# Antibody side chains at the surface of a DUF433 protein

The target is a DUF433 domain-containing protein from a Poribacteria bacterium, and the binder is an antibody Fv made of VH and VL chains.

Target sequence: MKKSMNKVNKMPKRTYKRVNLGKYIVADPYICHGKPTFKGTRKMVHCLIEAFESGFSIDELVDEAELPRAAIVEAIELAAKAVKKYYSVPYPKPKPIEEVIKEEAASSGGVTAGDKG

Starting design: VH: DVQLQESGPSLVKPSQTLSLTCSVTGDLIEYDEWSWIRKFPGNRLEYMGYVSYSGITYYNPSLKSRISITRDTSKNQYYLDLNSVTTEDTATYYCANLDEFYWGQGTLVTVSA VL: DIVLTQSPATLSVTPGNSVSLSCRASQSVDNDLHWYQQKSHESPRLLIKYALVRASGIPSRFRGRGRGTRFRLSINSVETEDFGMYFCQQSYSQPITFGGGTKLEIK

The two are predicted to dock like this:
Amino acid sequence: MKKSMNKVNKMPKRTYKRVNLGKYIVADPYICHGKPTFKGTRKMVHCLIEAFESGFSIDELVDEAELPRAAIVEAIELAAKAVKKYYSVPYPKPKPIEEVIKEEAASSGGVTAGDKG
Amino acid sequence: DVQLQESGPSLVKPSQTLSLTCSVTGDLIEYDEWSWIRKFPGNRLEYMGYVSYSGITYYNPSLKSRISITRDTSKNQYYLDLNSVTTEDTATYYCANLDEFYWGQGTLVTVSA
Amino acid sequence: DIVLTQSPATLSVTPGNSVSLSCRASQSVDNDLHWYQQKSHESPRLLIKYALVRASGIPSRFRGRGRGTRFRLSINSVETEDFGMYFCQQSYSQPITFGGGTKLEIK
Repeated sequence: MKKSMNKVNKMPKRTYKRVNLGKYIVADPYICHGKPTFKGTRKMVHCLIEAFESGFSIDELVDEAELPRAAIVEAIELAAKAVKKYYSVPYPKPKPIEEVIKEEAASSGGVTAGDKG
Repeated sequence: DVQLQESGPSLVKPSQTLSLTCSVTGDLIEYDEWSWIRKFPGNRLEYMGYVSYSGITYYNPSLKSRISITRDTSKNQYYLDLNSVTTEDTATYYCANLDEFYWGQGTLVTVSA
Repeated sequence: DIVLTQSPATLSVTPGNSVSLSCRASQSVDNDLHWYQQKSHESPRLLIKYALVRASGIPSRFRGRGRGTRFRLSINSVETEDFGMYFCQQSYSQPITFGGGTKLEIK
């Protein structure tokens, strides 16, 4: 009875999708509750990043976590992109270079000593 | 700030059901897995089981069919029922989320005639 | 069940000295091994997660190493607040299991 509603309305069902985040990193909703992990493992990227605060070098993590060096580099790159994307704040647009040049010319040419105001 | 707090009786008679509540603040229990752990006299820790985000449960086989873990998402609480208790069930009971490493403060339950 | 064997059962140390606690798993748990401190009448306090990573707020004198079946927790320059029980826990497979603990006490 209920099945005909789905077919007739063509409503999309909610689905949980795996998201590829790079060559080595995936967010799979069925692995670690969708937290990014290294492909083929349950090792979470955020835990690997935290290991640097615990004093581990990349070379030590290659051995201790059994991860390719390139995977660890990809994790660092992903973290950097995430920081830029999610924590940047709105900013005023820079003035066009022509406007900056005109302001500097006006402050030096229009009056004695003085700032543009 | 996520906080877990156990509540329930501190004394239960043999053959009765031990019933505990975990109240969770700062997170929603319809996400993640929510567990019960107990610590016996003598410092032995035993994992009892969980209820998951979808309502699916896991129970340690050591507890056989005596254990039930349920939840009420409208109250943001989950529950432990342990049937047919004996004095060997005397322990400090903890609720916990072992993915995020949140632990309750623990509640001592004594099973005594 | 995966059995976690902690050694030694009791470790006596003078404050300022360094110690290493061992946890051995009966089969590989990869890096899914965690360390807790527990003092009397308190809940377990996470020290190290996933064998290597210090939990937030844990002093740098605590360090974890290992993978597979052999794990160690090091405490450099033990402080008086460090005395208590230490447990390892695996989350590799159900049921989750805990080690029997190491008691760290003043010498």

Residues are numbered sequentially along each chain, without a standard antibody scheme. Every structure and outcome here comes from computation, and none has been checked by experiment.

The site has a helical part rich in acidic residues, including E50, E60, D63 and E64. Its loops supply the hydrophobic M44 and F56, the acidic E66, the basic K35, R42 and K43, and H33.

In the starting design, the CDR-L2 residues VL Y50, L52, V53 and R54 lie against the helices and neighboring loop residues. The framework residues VL K49, R65 and R67 form salt bridges with target glutamates, while CDR-L1 meets target K43. VH gathers around target H33 and K35. Each trial modifies the current lead, the best design so far, and is judged against it.

## Trial 1: VL L52R

The swap VL L52R in CDR-L2 is predicted to be severely damaging. The leucine rests against target F56 and E64, whereas the arginine variant cannot be placed reliably on the target. A positive charge might look attractive beside E64, but the result suggests that a compact hydrophobic fit against F56 matters more. Leucine stays.

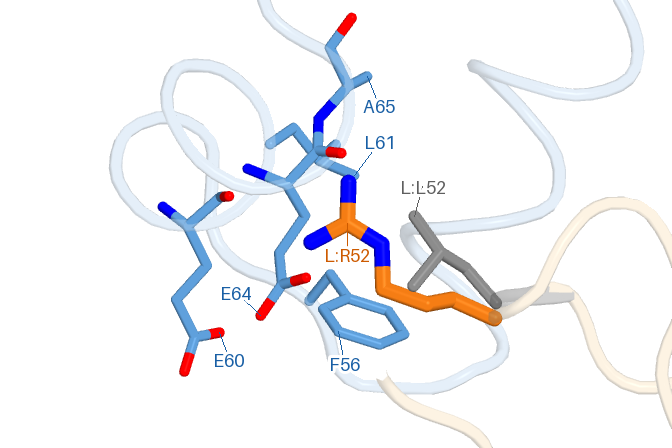
VL L52R, laid onto the earlier pose, near target F56, E60, L61, E64 and A65, with the old side chain gray, the new one orange and target residues blue. These views use one predicted model apiece and draw its polar contacts as dashes; only those that persist from model to model count as bonds in the text.

## Trial 2: VL D32E

With VL D32E in CDR-L1, the modelled interaction gets stronger. The aspartate has no consistent partner on the target, but the glutamate forms a salt bridge with target R42. Its extra methylene group probably brings the same negative charge within comfortable reach of the arginine. This variant becomes the current lead.

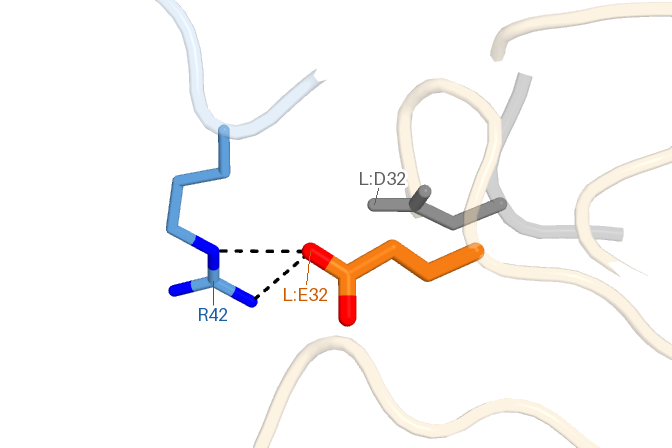
VL D32E beside target R42.

## Trial 3: VL R54I

VL R54I in CDR-L2 ranks worse and is dropped. Isoleucine still lies against target S54 and hydrogen bonds to it through its own backbone, but the arginine's bond to the backbone of target S54 is gone. Main-chain bonds can survive a swap, while a hydrocarbon side chain cannot replace a hydrogen bond donor, which likely explains the cost.

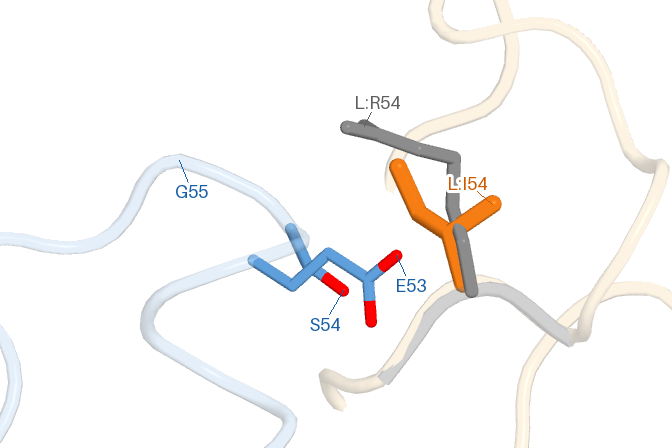
VL R54I with target E53, S54 and G55.

## Trial 4: VH D32Q

VH D32Q in CDR-H1 is predicted to be tolerated, with essentially no change in rank. The aspartate only grazes target H33, and the glutamine makes no lasting contact. There seems to be little to lose or gain at this edge of the interface, and the current lead keeps aspartate.

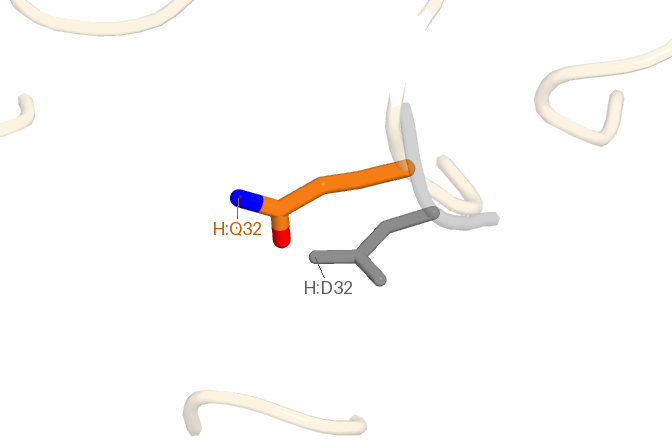
VH D32Q, with the old binder laid onto the new pose and no target residue close enough to draw.

## Trial 5: VL L52M

The swap VL L52M is computed to be unfavorable. Methionine keeps the contact with target F56 but touches target L61 in place of E64, and the binder shifts its position. Hydrophobic character alone therefore seems insufficient: branched leucine may fit this spot better than a longer, flexible chain does. The current lead is unchanged.

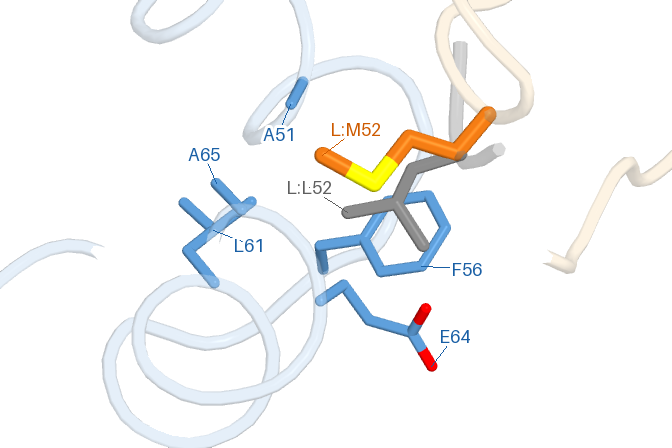
VL L52M among target A51, F56, L61, E64 and A65.

## Trial 6: VL N31R

VL N31R in CDR-L1 ranks far worse and is discarded. The asparagine makes only glancing contact with target K43 in the current lead, yet with arginine no dependable binding arrangement emerges. Losing so light a contact does not explain so large a drop. Crowding or repulsion from the target lysine is a possible cause.

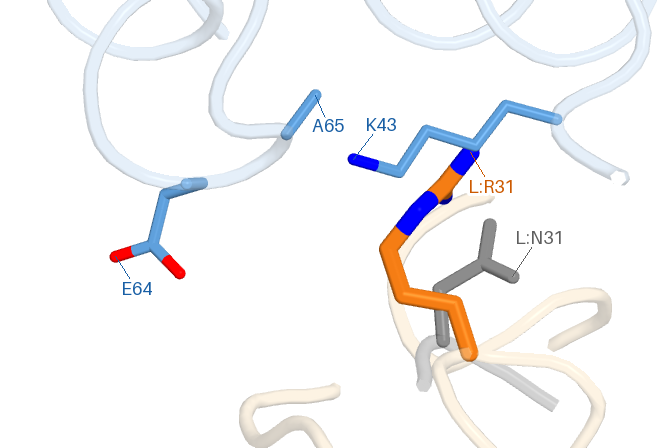
VL N31R near target K43, E64 and A65.

## Trial 7: VH E33Y

After VH E33Y in CDR-H1, the modelled interaction is about as strong as before. Tyrosine settles against target H33, which the glutamate only brushes. An aromatic ring is a reasonable neighbor for histidine, but the closer contact brings no clear predicted gain, and the swap is not kept.

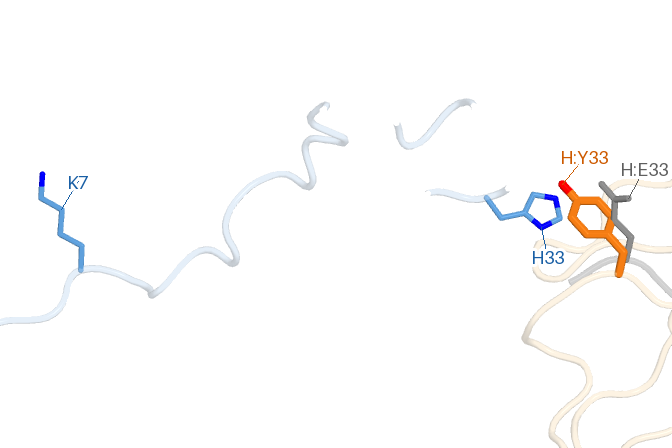
VH E33Y with target K7 and H33.

## Trial 8: VH Y53N

VH Y53N in CDR-H2 ranks about the same. In the current lead the tyrosine skims target N9, and the smaller asparagine has no persistent contact. Removing a whole ring with so little effect suggests that this position is peripheral. Tyrosine is retained.

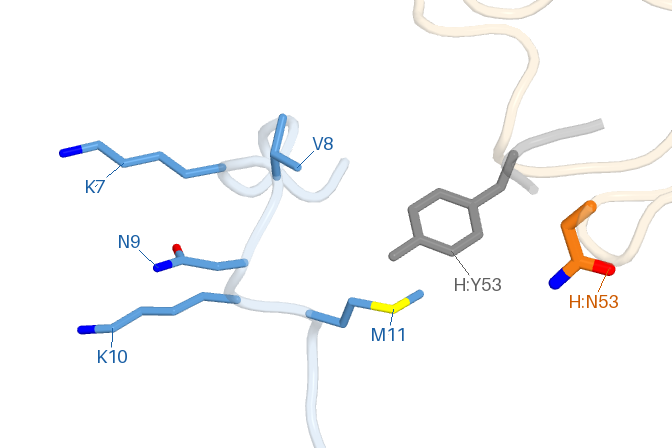
VH Y53N near target K7, V8, N9, K10 and M11.

## Trial 9: VL V53S

VL V53S in CDR-L2 is expected to hurt binding. Valine sits against E50 and A51 on a target helix. Serine still touches E50 and makes hydrogen bonds to the target backbone at C47 and A51, while the binder moves. A hydroxyl must give up bonds to water to make such contacts, so they may not repay the loss of valine's nonpolar surface. Valine stays.

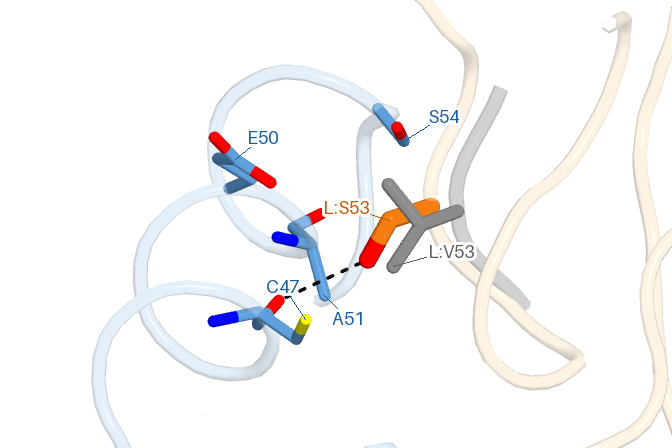
VL V53S against target C47, E50, A51 and S54.

## Trial 10: VH D99R

The charge reversal VH D99R in CDR-H3 is predicted to be advantageous. Aspartate scarcely reaches target H33 in the current lead, whereas arginine both hydrogen bonds to it and lies against it. The new positive charge comes close to target K35, but the fuller contact with the histidine apparently outweighs that repulsion. The current lead now carries VH R99 together with VL E32.

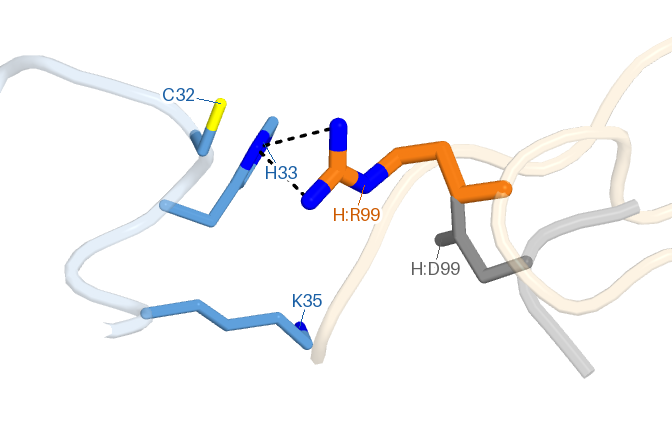
VH D99R beside target C32, H33 and K35.

## Trial 11: VL Y92G

The modelled interaction gets weaker with VL Y92G in CDR-L3. The tyrosine's backbone hydrogen bonds to target R42, while glycine holds no stable contact. Elsewhere, a salt bridge between VL R63 and target E60 also disappears. Glycine has the same backbone bonding groups, so the side chain probably helps hold them in position. The swap is rejected.

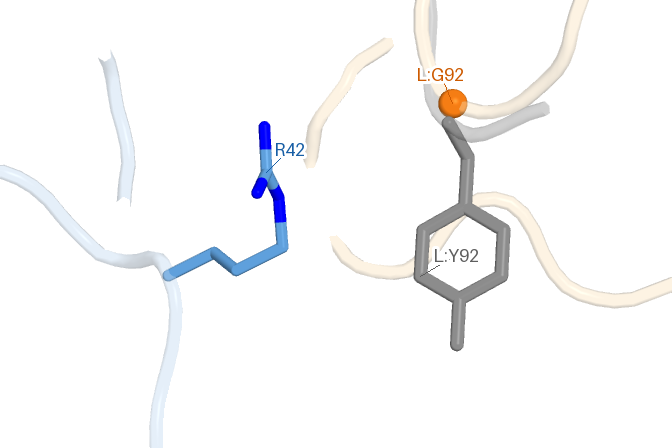
VL Y92G next to target R42.

## Trial 12: VL E32D

VL E32D, which restores the starting residue, ranks worse. This time aspartate does form a salt bridge with target R42, just as glutamate does, so the mere presence of the bridge cannot explain the difference. Read alongside trial 2, the result suggests that the longer side chain makes the pairing with better geometry or less strain. Glutamate remains.

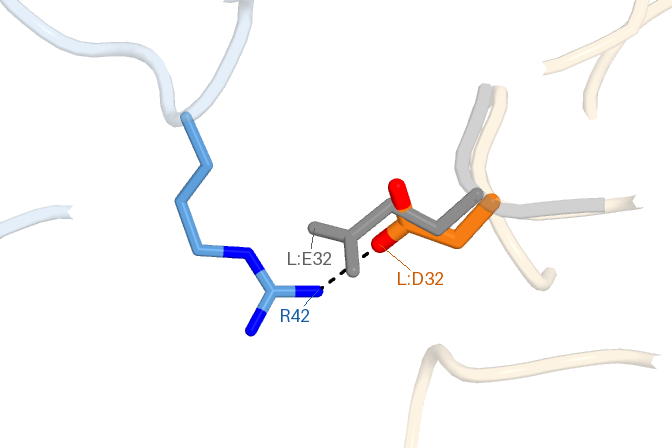
VL E32D beside target R42.

## Trial 13: VL R54H

VL R54H is computed to be strongly unfavorable. Histidine touches and hydrogen bonds to target S54, but lacks the arginine's bonds to the target backbone at E53 and S54. VL R65 also loses its salt bridges to target E60 and E64. The size of the drop may reflect this disruption spreading beyond the swapped residue. The current lead keeps arginine.

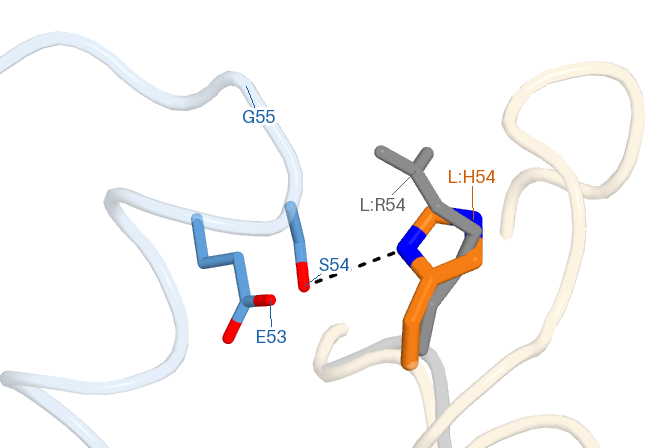
VL R54H with target E53, S54 and G55.

## Trial 14: VH G26D and VL R54I

Together, VH G26D and VL R54I are expected to hurt, and neither is kept. VH position 26, in CDR-H1, has no regular target contact before or after. VL I54 stays against target S54 but gives up the bonds to the target backbone at E53 and S54. The binder shifts, and VL R63 parts from target E60. Trial 3 makes VL R54I the likelier cause, though the effect of VH G26D alone is unknown.

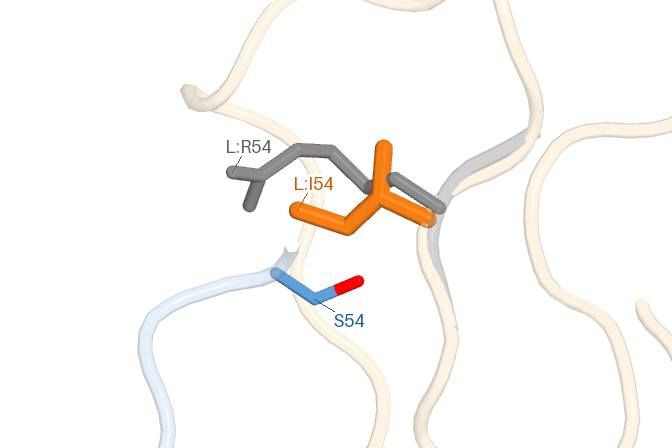
VL R54I near target S54, with the old binder laid onto the new pose.

## Trial 15: VH R99T and VL R54Y

The pair VH R99T and VL R54Y ranks far worse. In the current lead, VH R99 engages target H33 and VL R54 bonds to the target backbone at E53 and S54. With both replaced, the binder's placement is too uncertain to read contacts from. Earlier trials favor arginine at each position, but the loss cannot be divided between these swaps. Both arginines stay.

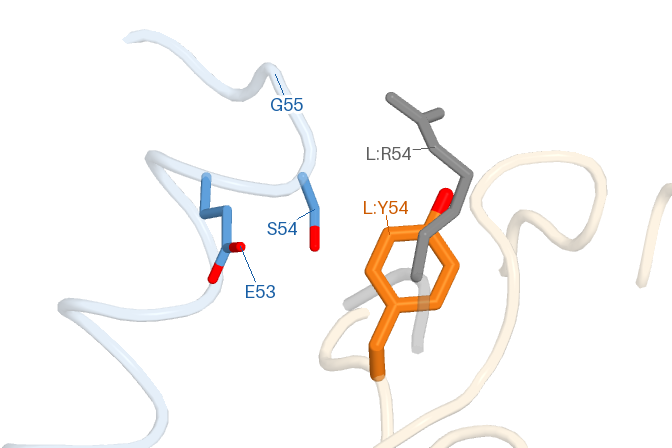
VL R54Y with target E53, S54 and G55.

## Trial 16: VL L52E

With VL L52E, the modelled interaction gets much weaker. Leucine lies against target F56 and E64, while the glutamate variant finds no convincing placement. A carboxylate is probably a poor neighbor for both the phenyl ring and the target's own acid. Since either charge fares badly here and methionine costs less, the position appears to need a nonpolar side chain of suitable shape. Leucine is kept.

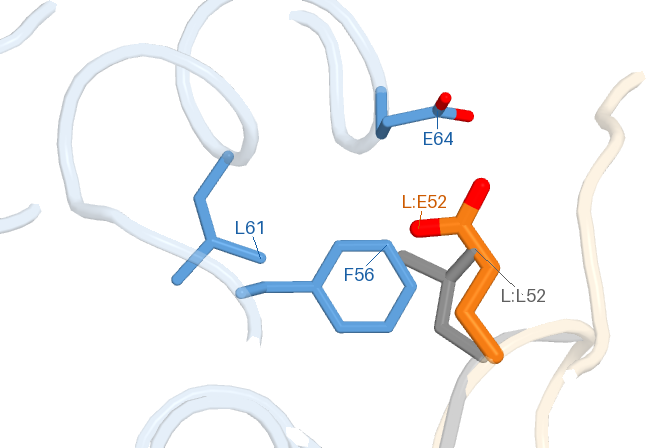
VL L52E, laid onto the earlier pose, near target F56, L61 and E64.

## Trial 17: VH E33D and VL Y92W

The combination of VH E33D and VL Y92W is computed to be favorable. VH D33 preserves the hydrogen bond that the glutamate makes to target H33 in the current lead. VL W92 keeps the backbone bond to target R42 and also rests against that residue, and the binder shifts. A broad indole ring suits an arginine neighbor and may contribute, but neither swap is tested alone, so the gain belongs to the pair. Both are carried forward.

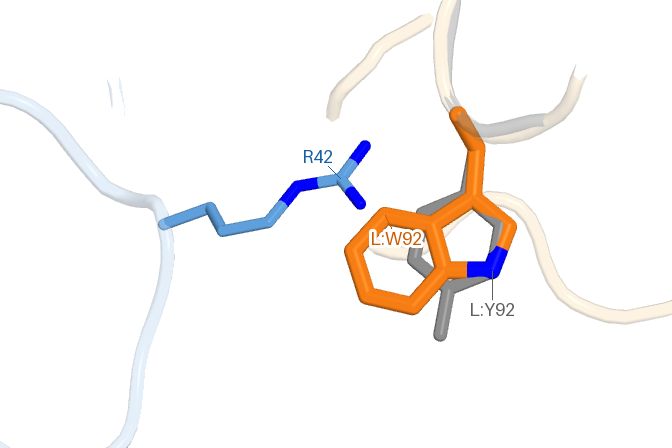
VL Y92W beside target R42, with the old binder laid onto the new pose.

## The resulting design

The best design overall comes from trial 17 and carries VH E33D, VH D99R, VL D32E and VL Y92W. It ranks far better than the start, and its interface is predicted with confidence.

Final design: VH: DVQLQESGPSLVKPSQTLSLTCSVTGDLIEYDDWSWIRKFPGNRLEYMGYVSYSGITYYNPSLKSRISITRDTSKNQYYLDLNSVTTEDTATYYCANLREFYWGQGTLVTVSA VL: DIVLTQSPATLSVTPGNSVSLSCRASQSVDNELHWYQQKSHESPRLLIKYALVRASGIPSRFRGRGRGTRFRLSINSVETEDFGMYFCQQSWSQPITFGGGTKLEIK

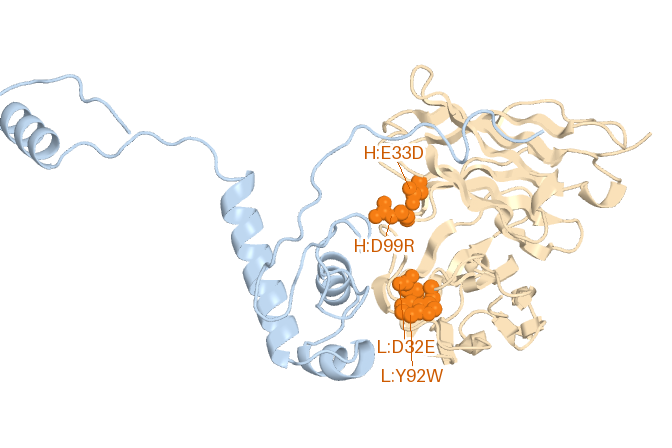
The whole final complex, with the target pale blue, the binder pale orange and side chains that differ from the start as orange spheres.

## What this target wants from a binder

The predictions favor an interface carried mainly by VL. In CDR-L2, they prefer branched hydrophobic side chains, with VL L52 against target F56 and VL V53 against target E50 and A51. Next to these they favor VL R54, a long hydrogen bond donor that reaches the target backbone around S54. The basic VL residues K49, R63, R65 and R67 complement the target's glutamates, although no trial tests them directly.

At target R42, the predictions favor glutamate over aspartate at VL position 32, and an aromatic residue over glycine at VL position 92. At target H33 they favor VH R99, while the single swaps tried at VH positions 32, 33 and 53 make little difference.

The changes predicted to be worth avoiding are a charge or methionine at VL L52, serine at VL V53, any tested replacement of VL R54, arginine at VL N31 and glycine at VL position 92. An added hydrogen bond or a nearby opposite charge is not enough by itself: the favored side chains also appear to have the length and shape to fit their part of the target.